A binder for this site on an ECF sigma factor has to cover hydrocarbon and satisfy charge at the same time. The surface is mostly helical, with leucine, methionine, isoleucine and alanine side chains lying among arginines, glutamates and a lysine. The binder here is a nanobody, and both chains are numbered sequentially, without an antibody scheme. All structures and outcomes are computed, and none is a laboratory measurement.

Target sequence: MAALCKSGYTMDTQHKAIRALLSSMAPTRAEEAVRRVGLPSDEETAVLAVDVHGRSCLQVAEQLYVSVDTVKRLRRSAYQKLQDEIYTTR

Starting nanobody: EVQLVESGGRLVRTGGSLRLSCAASGSLSGIDFIGWFRQAPGKEREVVALINLDGGSIWHADFVKGRFTISRDNAKNTVYLQMNSLKPEDTAVYYCAAIDLAIPRRYWGQGTQVTVSS

This is the structural model for those sequences.
Amino acid sequence: MAALCKSGYTMDTQHKAIRALLSSMAPTRAEEAVRRVGLPSDEETAVLAVDVHGRSCLQVAEQLYVSVDTVKRLRRSAYQKLQDEIYTTR
Amino acid sequence: EVQLVESGGRLVRTGGSLRLSCAASGSLSGIDFIGWFRQAPGKEREVVALINLDGGSIWHADFVKGRFTISRDNAKNTVYLQMNSLKPEDTAVYYCAAIDLAIPRRYWGQGTQVTVSS
């Protein structure tokens, strides 16, 4: 029942925290937060579809004409940028 | 502007328990989450637990699941971290943070030292 975008790779703790933040917010609020980061368009699309709107990685891969592994890579790259924007300790 | 002050860190033995407090003062307007982070010497700061200020949902990192519990006392504007079954690897400075996701902004406390001896 949960997202079918389960990776063969374990997400690190900070990325899991970001997913938890996004999934616990109202969808409109989460979308606003993601869009303000200024992600590359394919990364933004992947994160919004999977992590905000609950689509499976397979659905998104079909929509974008890429592999499921590519969707997971786009999400991982996007999460690194979100982490840098939200959690930088500098 | 919000100010955060952590307290409660101390030396404890392996297997012991400790409760950290994060007192928030000032405005929490626009803050989505309050969280606990920790940083051991020579390591990057890592997230431990989060609480959503709207609705109170909580999240804990896998490495502390079953051992640490985040909670909030709304009347006192204070967030806690109950730490049980402490291990030497839990030794770190623990920081409280207030997080605004829409205007990416973070407010950090000064930190409180937790030391877990063998």

At the outset, the nanobody's Phe33 and Leu101 cover the target's Leu21 and Met25, and its Trp59 lies along the helix bearing target Ala17 and Ala20. Binder Asp32 and Asp100 pair with the target's Arg29, while binder Arg106 reaches the backbone near the target's C-terminus. Each mutant is compared with the parent, meaning the best design up to that point.

## Pro104 in CDR3

Changing proline 104 to leucine is likely an improvement. The proline rests against the target's Glu85, whereas leucine lies against its Arg36 and Val37. A longer nonpolar side chain plausibly suits the valine and the hydrocarbon stem of the arginine, enough to outweigh the loss of the salt bridge from binder Asp100 to target Arg29. This mutant becomes the parent.

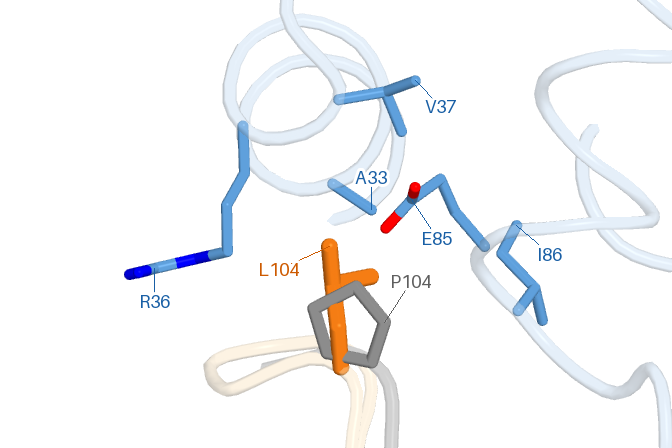
Proline 104 (gray) to leucine (orange), with target residues including Arg36, Val37 and Glu85 in blue. In every panel, a dashed line is a polar contact in that particular model; the text goes by what most predictions agree on, which may be fewer bonds.

## Trp59 in CDR2

Introducing aspartate in place of tryptophan 59 is predicted to lower binding sharply. The indole spans the target's Thr13, Lys16, Ala17 and Ala20, and without it the nanobody cannot be placed reliably. A small, strongly hydrated carboxylate is probably a poor cover for this helix face, even with a lysine nearby.

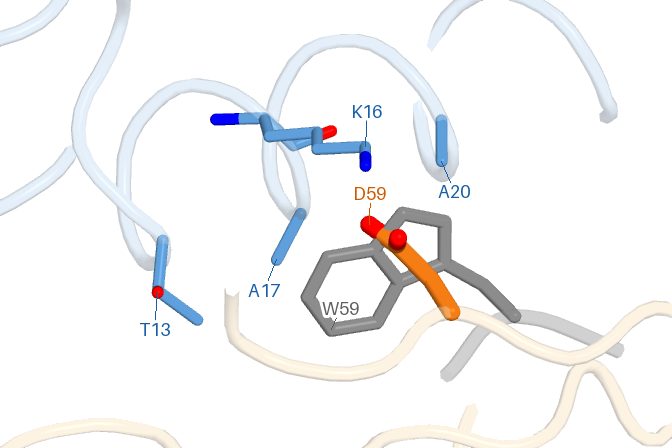
Tryptophan 59 to aspartate, with target Thr13, Lys16, Ala17 and Ala20.

## Arg106 in CDR3

The arginine 106 to lysine change is about neutral for modelled binding. Both side chains donate hydrogen bonds to the backbone of target Glu85 and Thr88 and touch Ile86, though lysine leans on Thr88 where arginine leans on Tyr87. Either long cation seems able to serve these carbonyls. The parent keeps arginine.

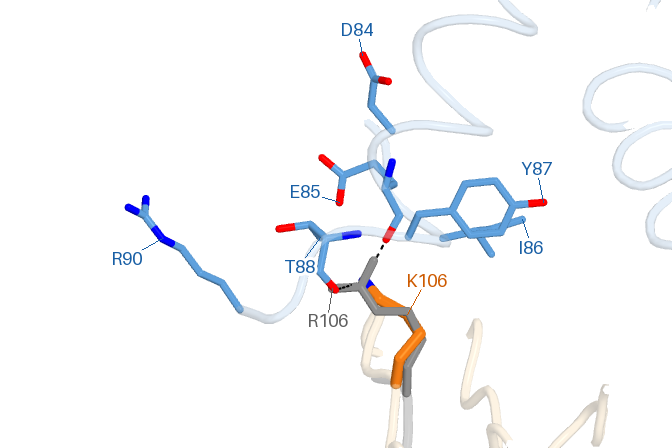
Arginine 106 to lysine, with target Glu85, Ile86, Tyr87 and Thr88.

## Serine at position 59

Consider tryptophan 59 to serine. Relative to the parent, predicted affinity is greatly lowered. No dependable binding arrangement replaces the one in which the ring stretches from target Thr13 to Ala20. Serine is uncharged, so the trouble at this position appears to go beyond charge to the loss of a broad surface.

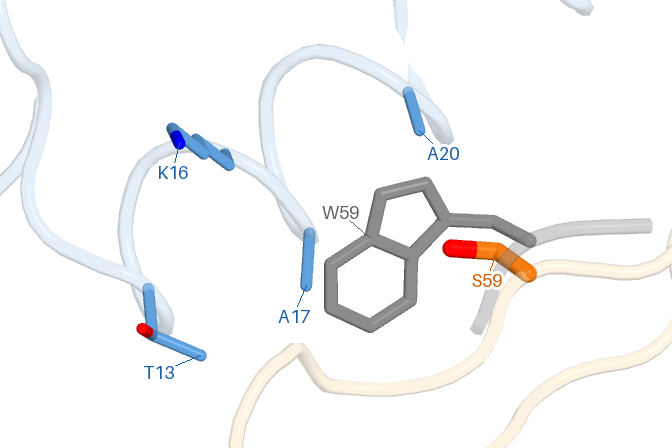
Tryptophan 59 to serine, with target Thr13, Lys16, Ala17 and Ala20.

## Phe33 in CDR1

The phenylalanine 33 to leucine mutant is computed to be strongly affinity-lowering. Phenylalanine sits against the target's Leu21, while the mutant's position on the target is uncertain. Since leucine is also hydrophobic, the result suggests that the ring's reach or flat shape matters.

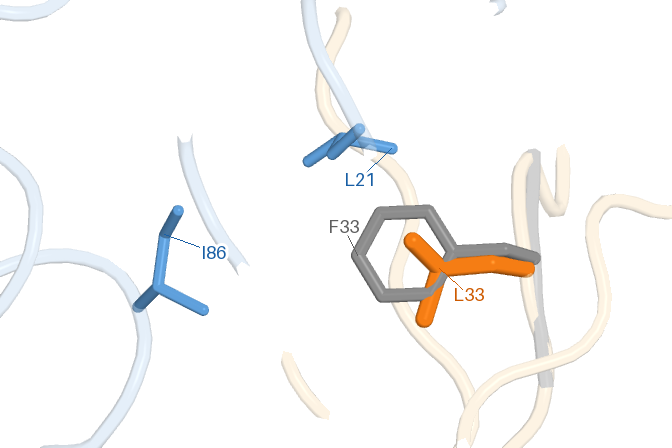
Phenylalanine 33 to leucine, with target Leu21 and Ile86.

## Glutamine at position 59

For tryptophan 59 to glutamine, expected binding deteriorates severely relative to the parent. The complex is too uncertain for new contacts to be assigned. Glutamine is longer than serine or aspartate, but its flexible, polar chain apparently cannot replace a rigid ring over the target's Ala17 and Ala20.

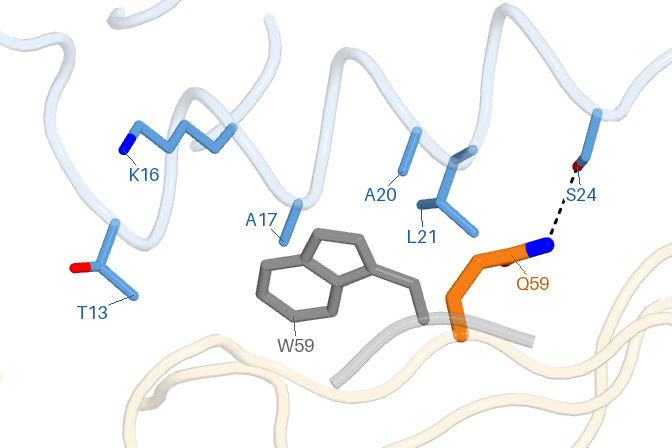
Tryptophan 59 to glutamine, with target residues including Thr13, Lys16, Ala17 and Ala20.

## Asp32 in CDR1

Changing aspartate 32 to arginine is likely a major setback. The aspartate lies against the target's Arg29 and forms a salt bridge with it, and the mutant has no well-defined fit. Reversing the charge presumably turns that attraction into repulsion while also adding bulk.

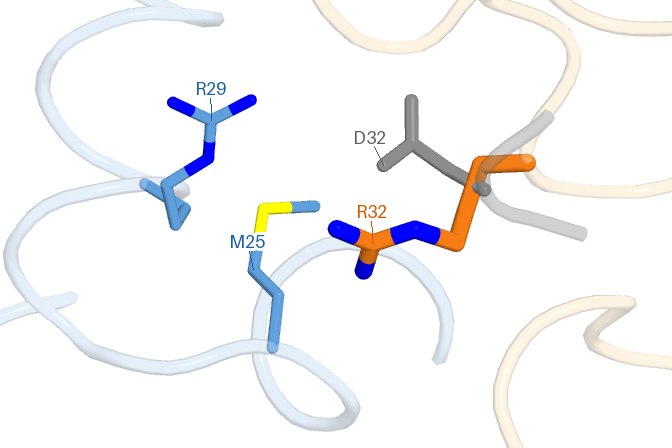
Aspartate 32 to arginine, with target Met25 and Arg29.

## Asn52 in CDR2

Introducing aspartate for asparagine 52 is expected to lower binding steeply. Asparagine hydrogen-bonds to both the side chain and the backbone of target Ser24, whereas the mutant's placement is unresolved. The two residues have nearly the same shape, which points to the lost amide donor or the added charge as the cause.

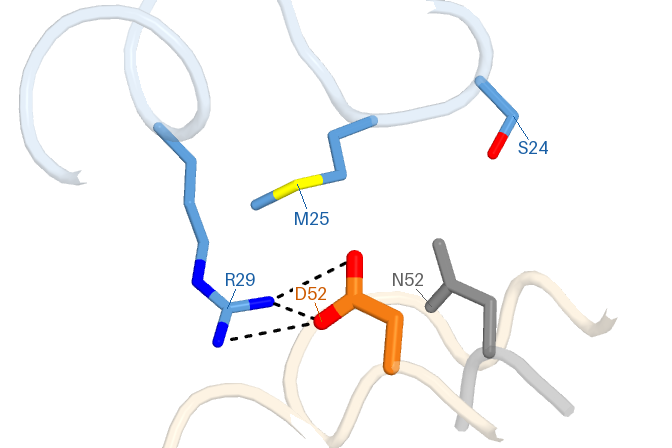
Asparagine 52 to aspartate, with target Ser24, Met25 and Arg29.

## Ile99 in CDR3

The isoleucine 99 to leucine change helps predicted binding. Isoleucine rests on the target's Tyr87, while leucine only grazes its Leu21, Ile86 and Tyr87, so the contacts do not explain the gain. Moving the branch away from the backbone may let the loop settle more easily. Leu99 is carried forward alongside Leu104.

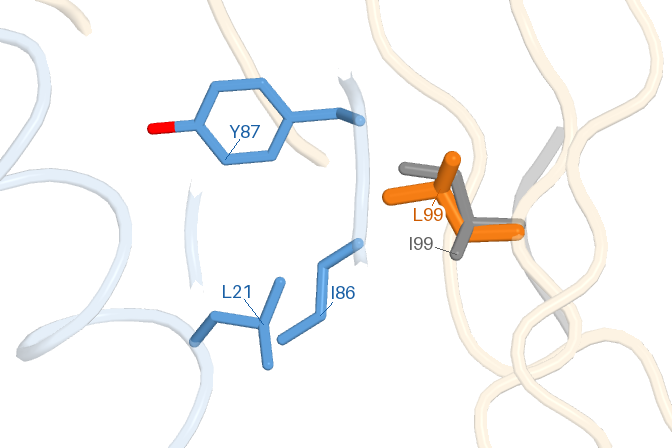
Isoleucine 99 to leucine, with target Leu21, Ile86 and Tyr87.

## Position 59 in the Leu99 parent

Consider tryptophan 59 to aspartate in this new parent. Modelled affinity is again greatly lowered. This time the contacts can be read: of the target's Thr13, Lys16, Ala17 and Ala20, aspartate reaches only the last. That supports the inference that the indole's value lies in how much of the helix it covers.

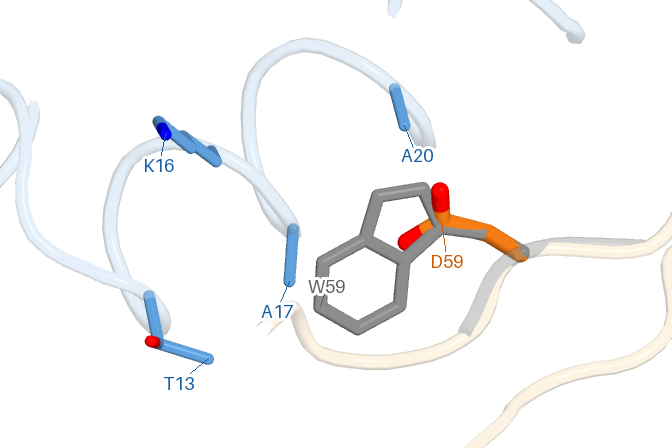
Tryptophan 59 to aspartate, shown beside target Thr13, Lys16, Ala17 and Ala20.

## Threonine at position 52

The asparagine 52 to threonine mutant is predicted to be strongly affinity-lowering. The hydrogen bonds to target Ser24 give way to a glancing contact. Threonine is neutral and can donate a hydrogen bond, but it is shorter. Together with the aspartate result, this suggests that the position needs both the reach and the chemistry of the amide.

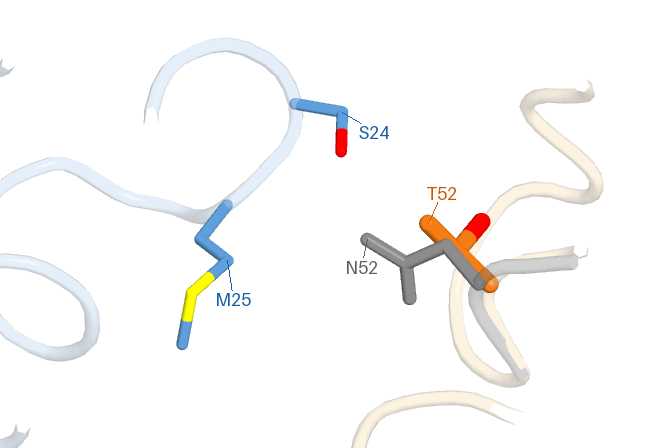
Asparagine 52 to threonine, with target Ser24 and Met25.

## Valine at position 99

For leucine 99 to valine, computed binding deteriorates relative to the parent. Of leucine's faint contacts with target Leu21, Ile86 and Tyr87, only the one with Ile86 remains. Elsewhere, binder Phe33 loses touch with target Met25, and binder Val47 loses its backbone hydrogen bond to target Gln14. Valine and isoleucine both branch at the beta carbon and both trail leucine, so shape here may influence how other residues sit.

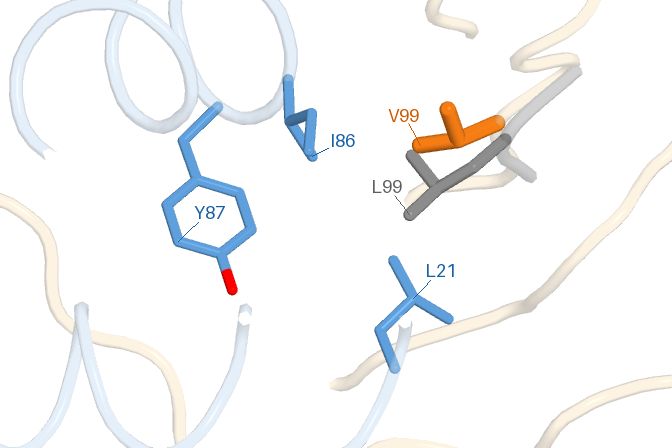
Leucine 99 to valine, with target Leu21, Ile86 and Tyr87.

## Leu50 in CDR2

Changing leucine 50 to aspartate is likely a large setback. The parent's leucine meets the target's Leu21, and the mutant yields no trustworthy arrangement. A carboxylate here would probably have to shed water beside a hydrocarbon that offers nothing in return.

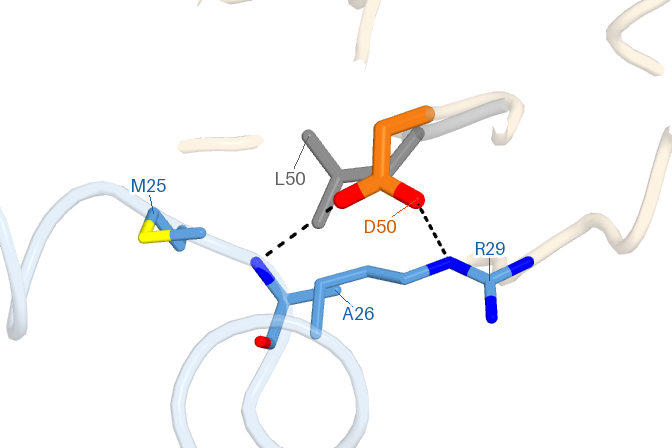
Leucine 50 to aspartate, with the parent overlaid on the mutant's pose and target Met25, Ala26 and Arg29 drawn.

## Ala102 in CDR3

Introducing serine for alanine 102 is expected to leave binding essentially intact. Both residues hydrogen-bond to the target's Arg36 through their own backbone, which may be why an added hydroxyl makes so little difference. Alanine stays in the parent.

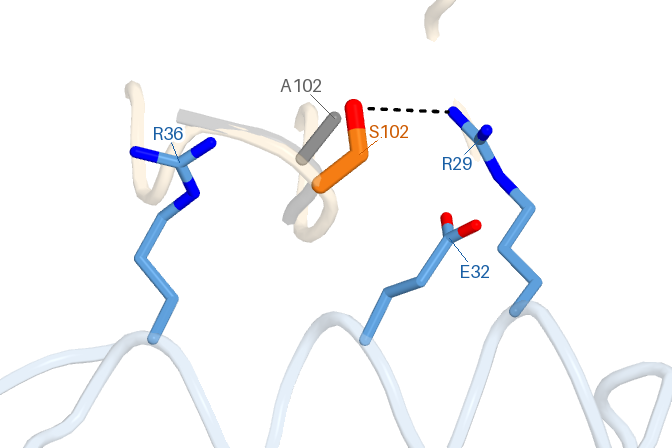
Alanine 102 to serine, with target Arg29, Glu32 and Arg36.

## Leu101 in CDR3

The leucine 101 to valine change helps modelled binding. Valine keeps the same target partners, Leu21, Met25 and Ile86, and the differences appear around it. Binder Asp100 regains its salt bridge with target Arg29, binder Ala102 meets that same arginine, and binder Asp32 reaches target Met25. In exchange, binder Leu50 and Arg106 part from target Leu21 and Tyr87, respectively. The smaller side chain may let the loops sit closer to Arg29. Val101 joins the parent.

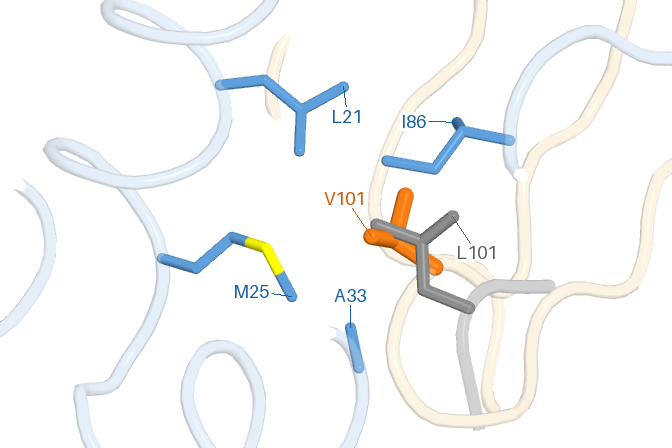
Leucine 101 to valine, with target Leu21, Met25, Ala33 and Ile86.

## Tyrosine at position 33

Consider phenylalanine 33 to tyrosine. Predicted affinity is neither clearly raised nor clearly lowered. The ring still covers target Leu21 and Met25, and its hydroxyl adds a hydrogen bond to the Leu21 backbone. Meanwhile, binder Asn52 loses its bond to the side chain of target Ser24, and the two effects may cancel. Phenylalanine is retained.

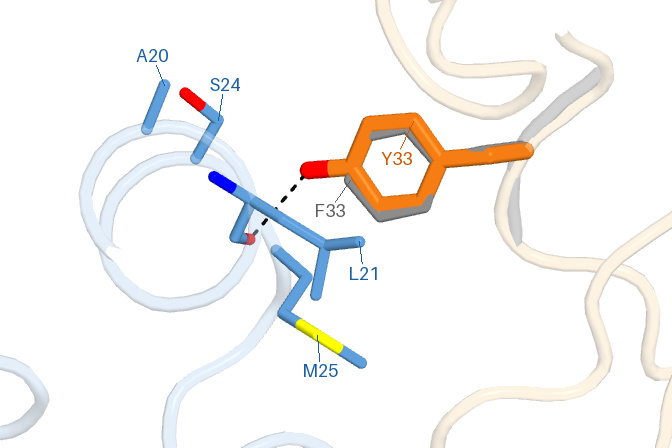
Phenylalanine 33 to tyrosine, with target Ala20, Leu21, Ser24 and Met25.

## What the site favors

The best design combines proline 104 to leucine, isoleucine 99 to leucine and leucine 101 to valine. It is predicted to be far better than the starting nanobody, and its interface is modelled with confidence.

Final nanobody: EVQLVESGGRLVRTGGSLRLSCAASGSLSGIDFIGWFRQAPGKEREVVALINLDGGSIWHADFVKGRFTISRDNAKNTVYLQMNSLKPEDTAVYYCAALDVAILRRYWGQGTQVTVSS

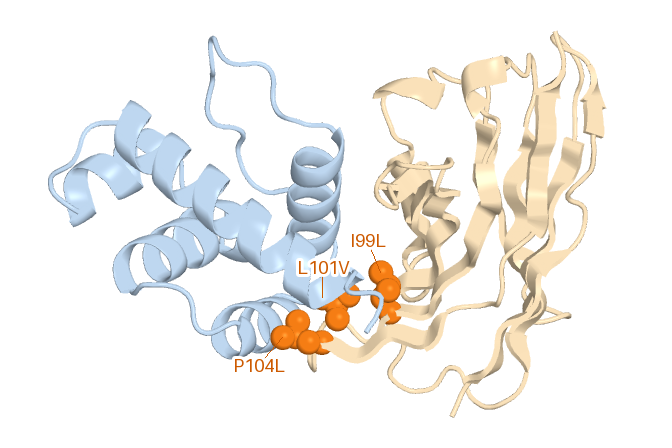
The whole final complex, with the target pale blue, the nanobody pale orange and the side chains that differ from the start as orange spheres.

The predictions favor aromatic cover for the target's nonpolar surface: tryptophan at binder position 59 over target Ala17 and Ala20, and phenylalanine or tyrosine at 33 over target Leu21 and Met25. They also favor closely matched polar partners, with aspartate at 32 facing target Arg29 and asparagine at 52 facing target Ser24. At 106, either arginine or lysine can serve the target's backbone carbonyls.

Within CDR3, the preferences turn on aliphatic shape. Leucine is favored at 99, the smaller valine at 101, and leucine at 104, where it reaches the target's Ala33, Arg36 and Val37. Position 102 accepts alanine or serine.

The substitutions that the predictions warn against are smaller polar residues at 59, leucine in place of the ring at 33, arginine at 32, aspartate at 50, aspartate or threonine at 52, and beta-branched aliphatic residues at 99.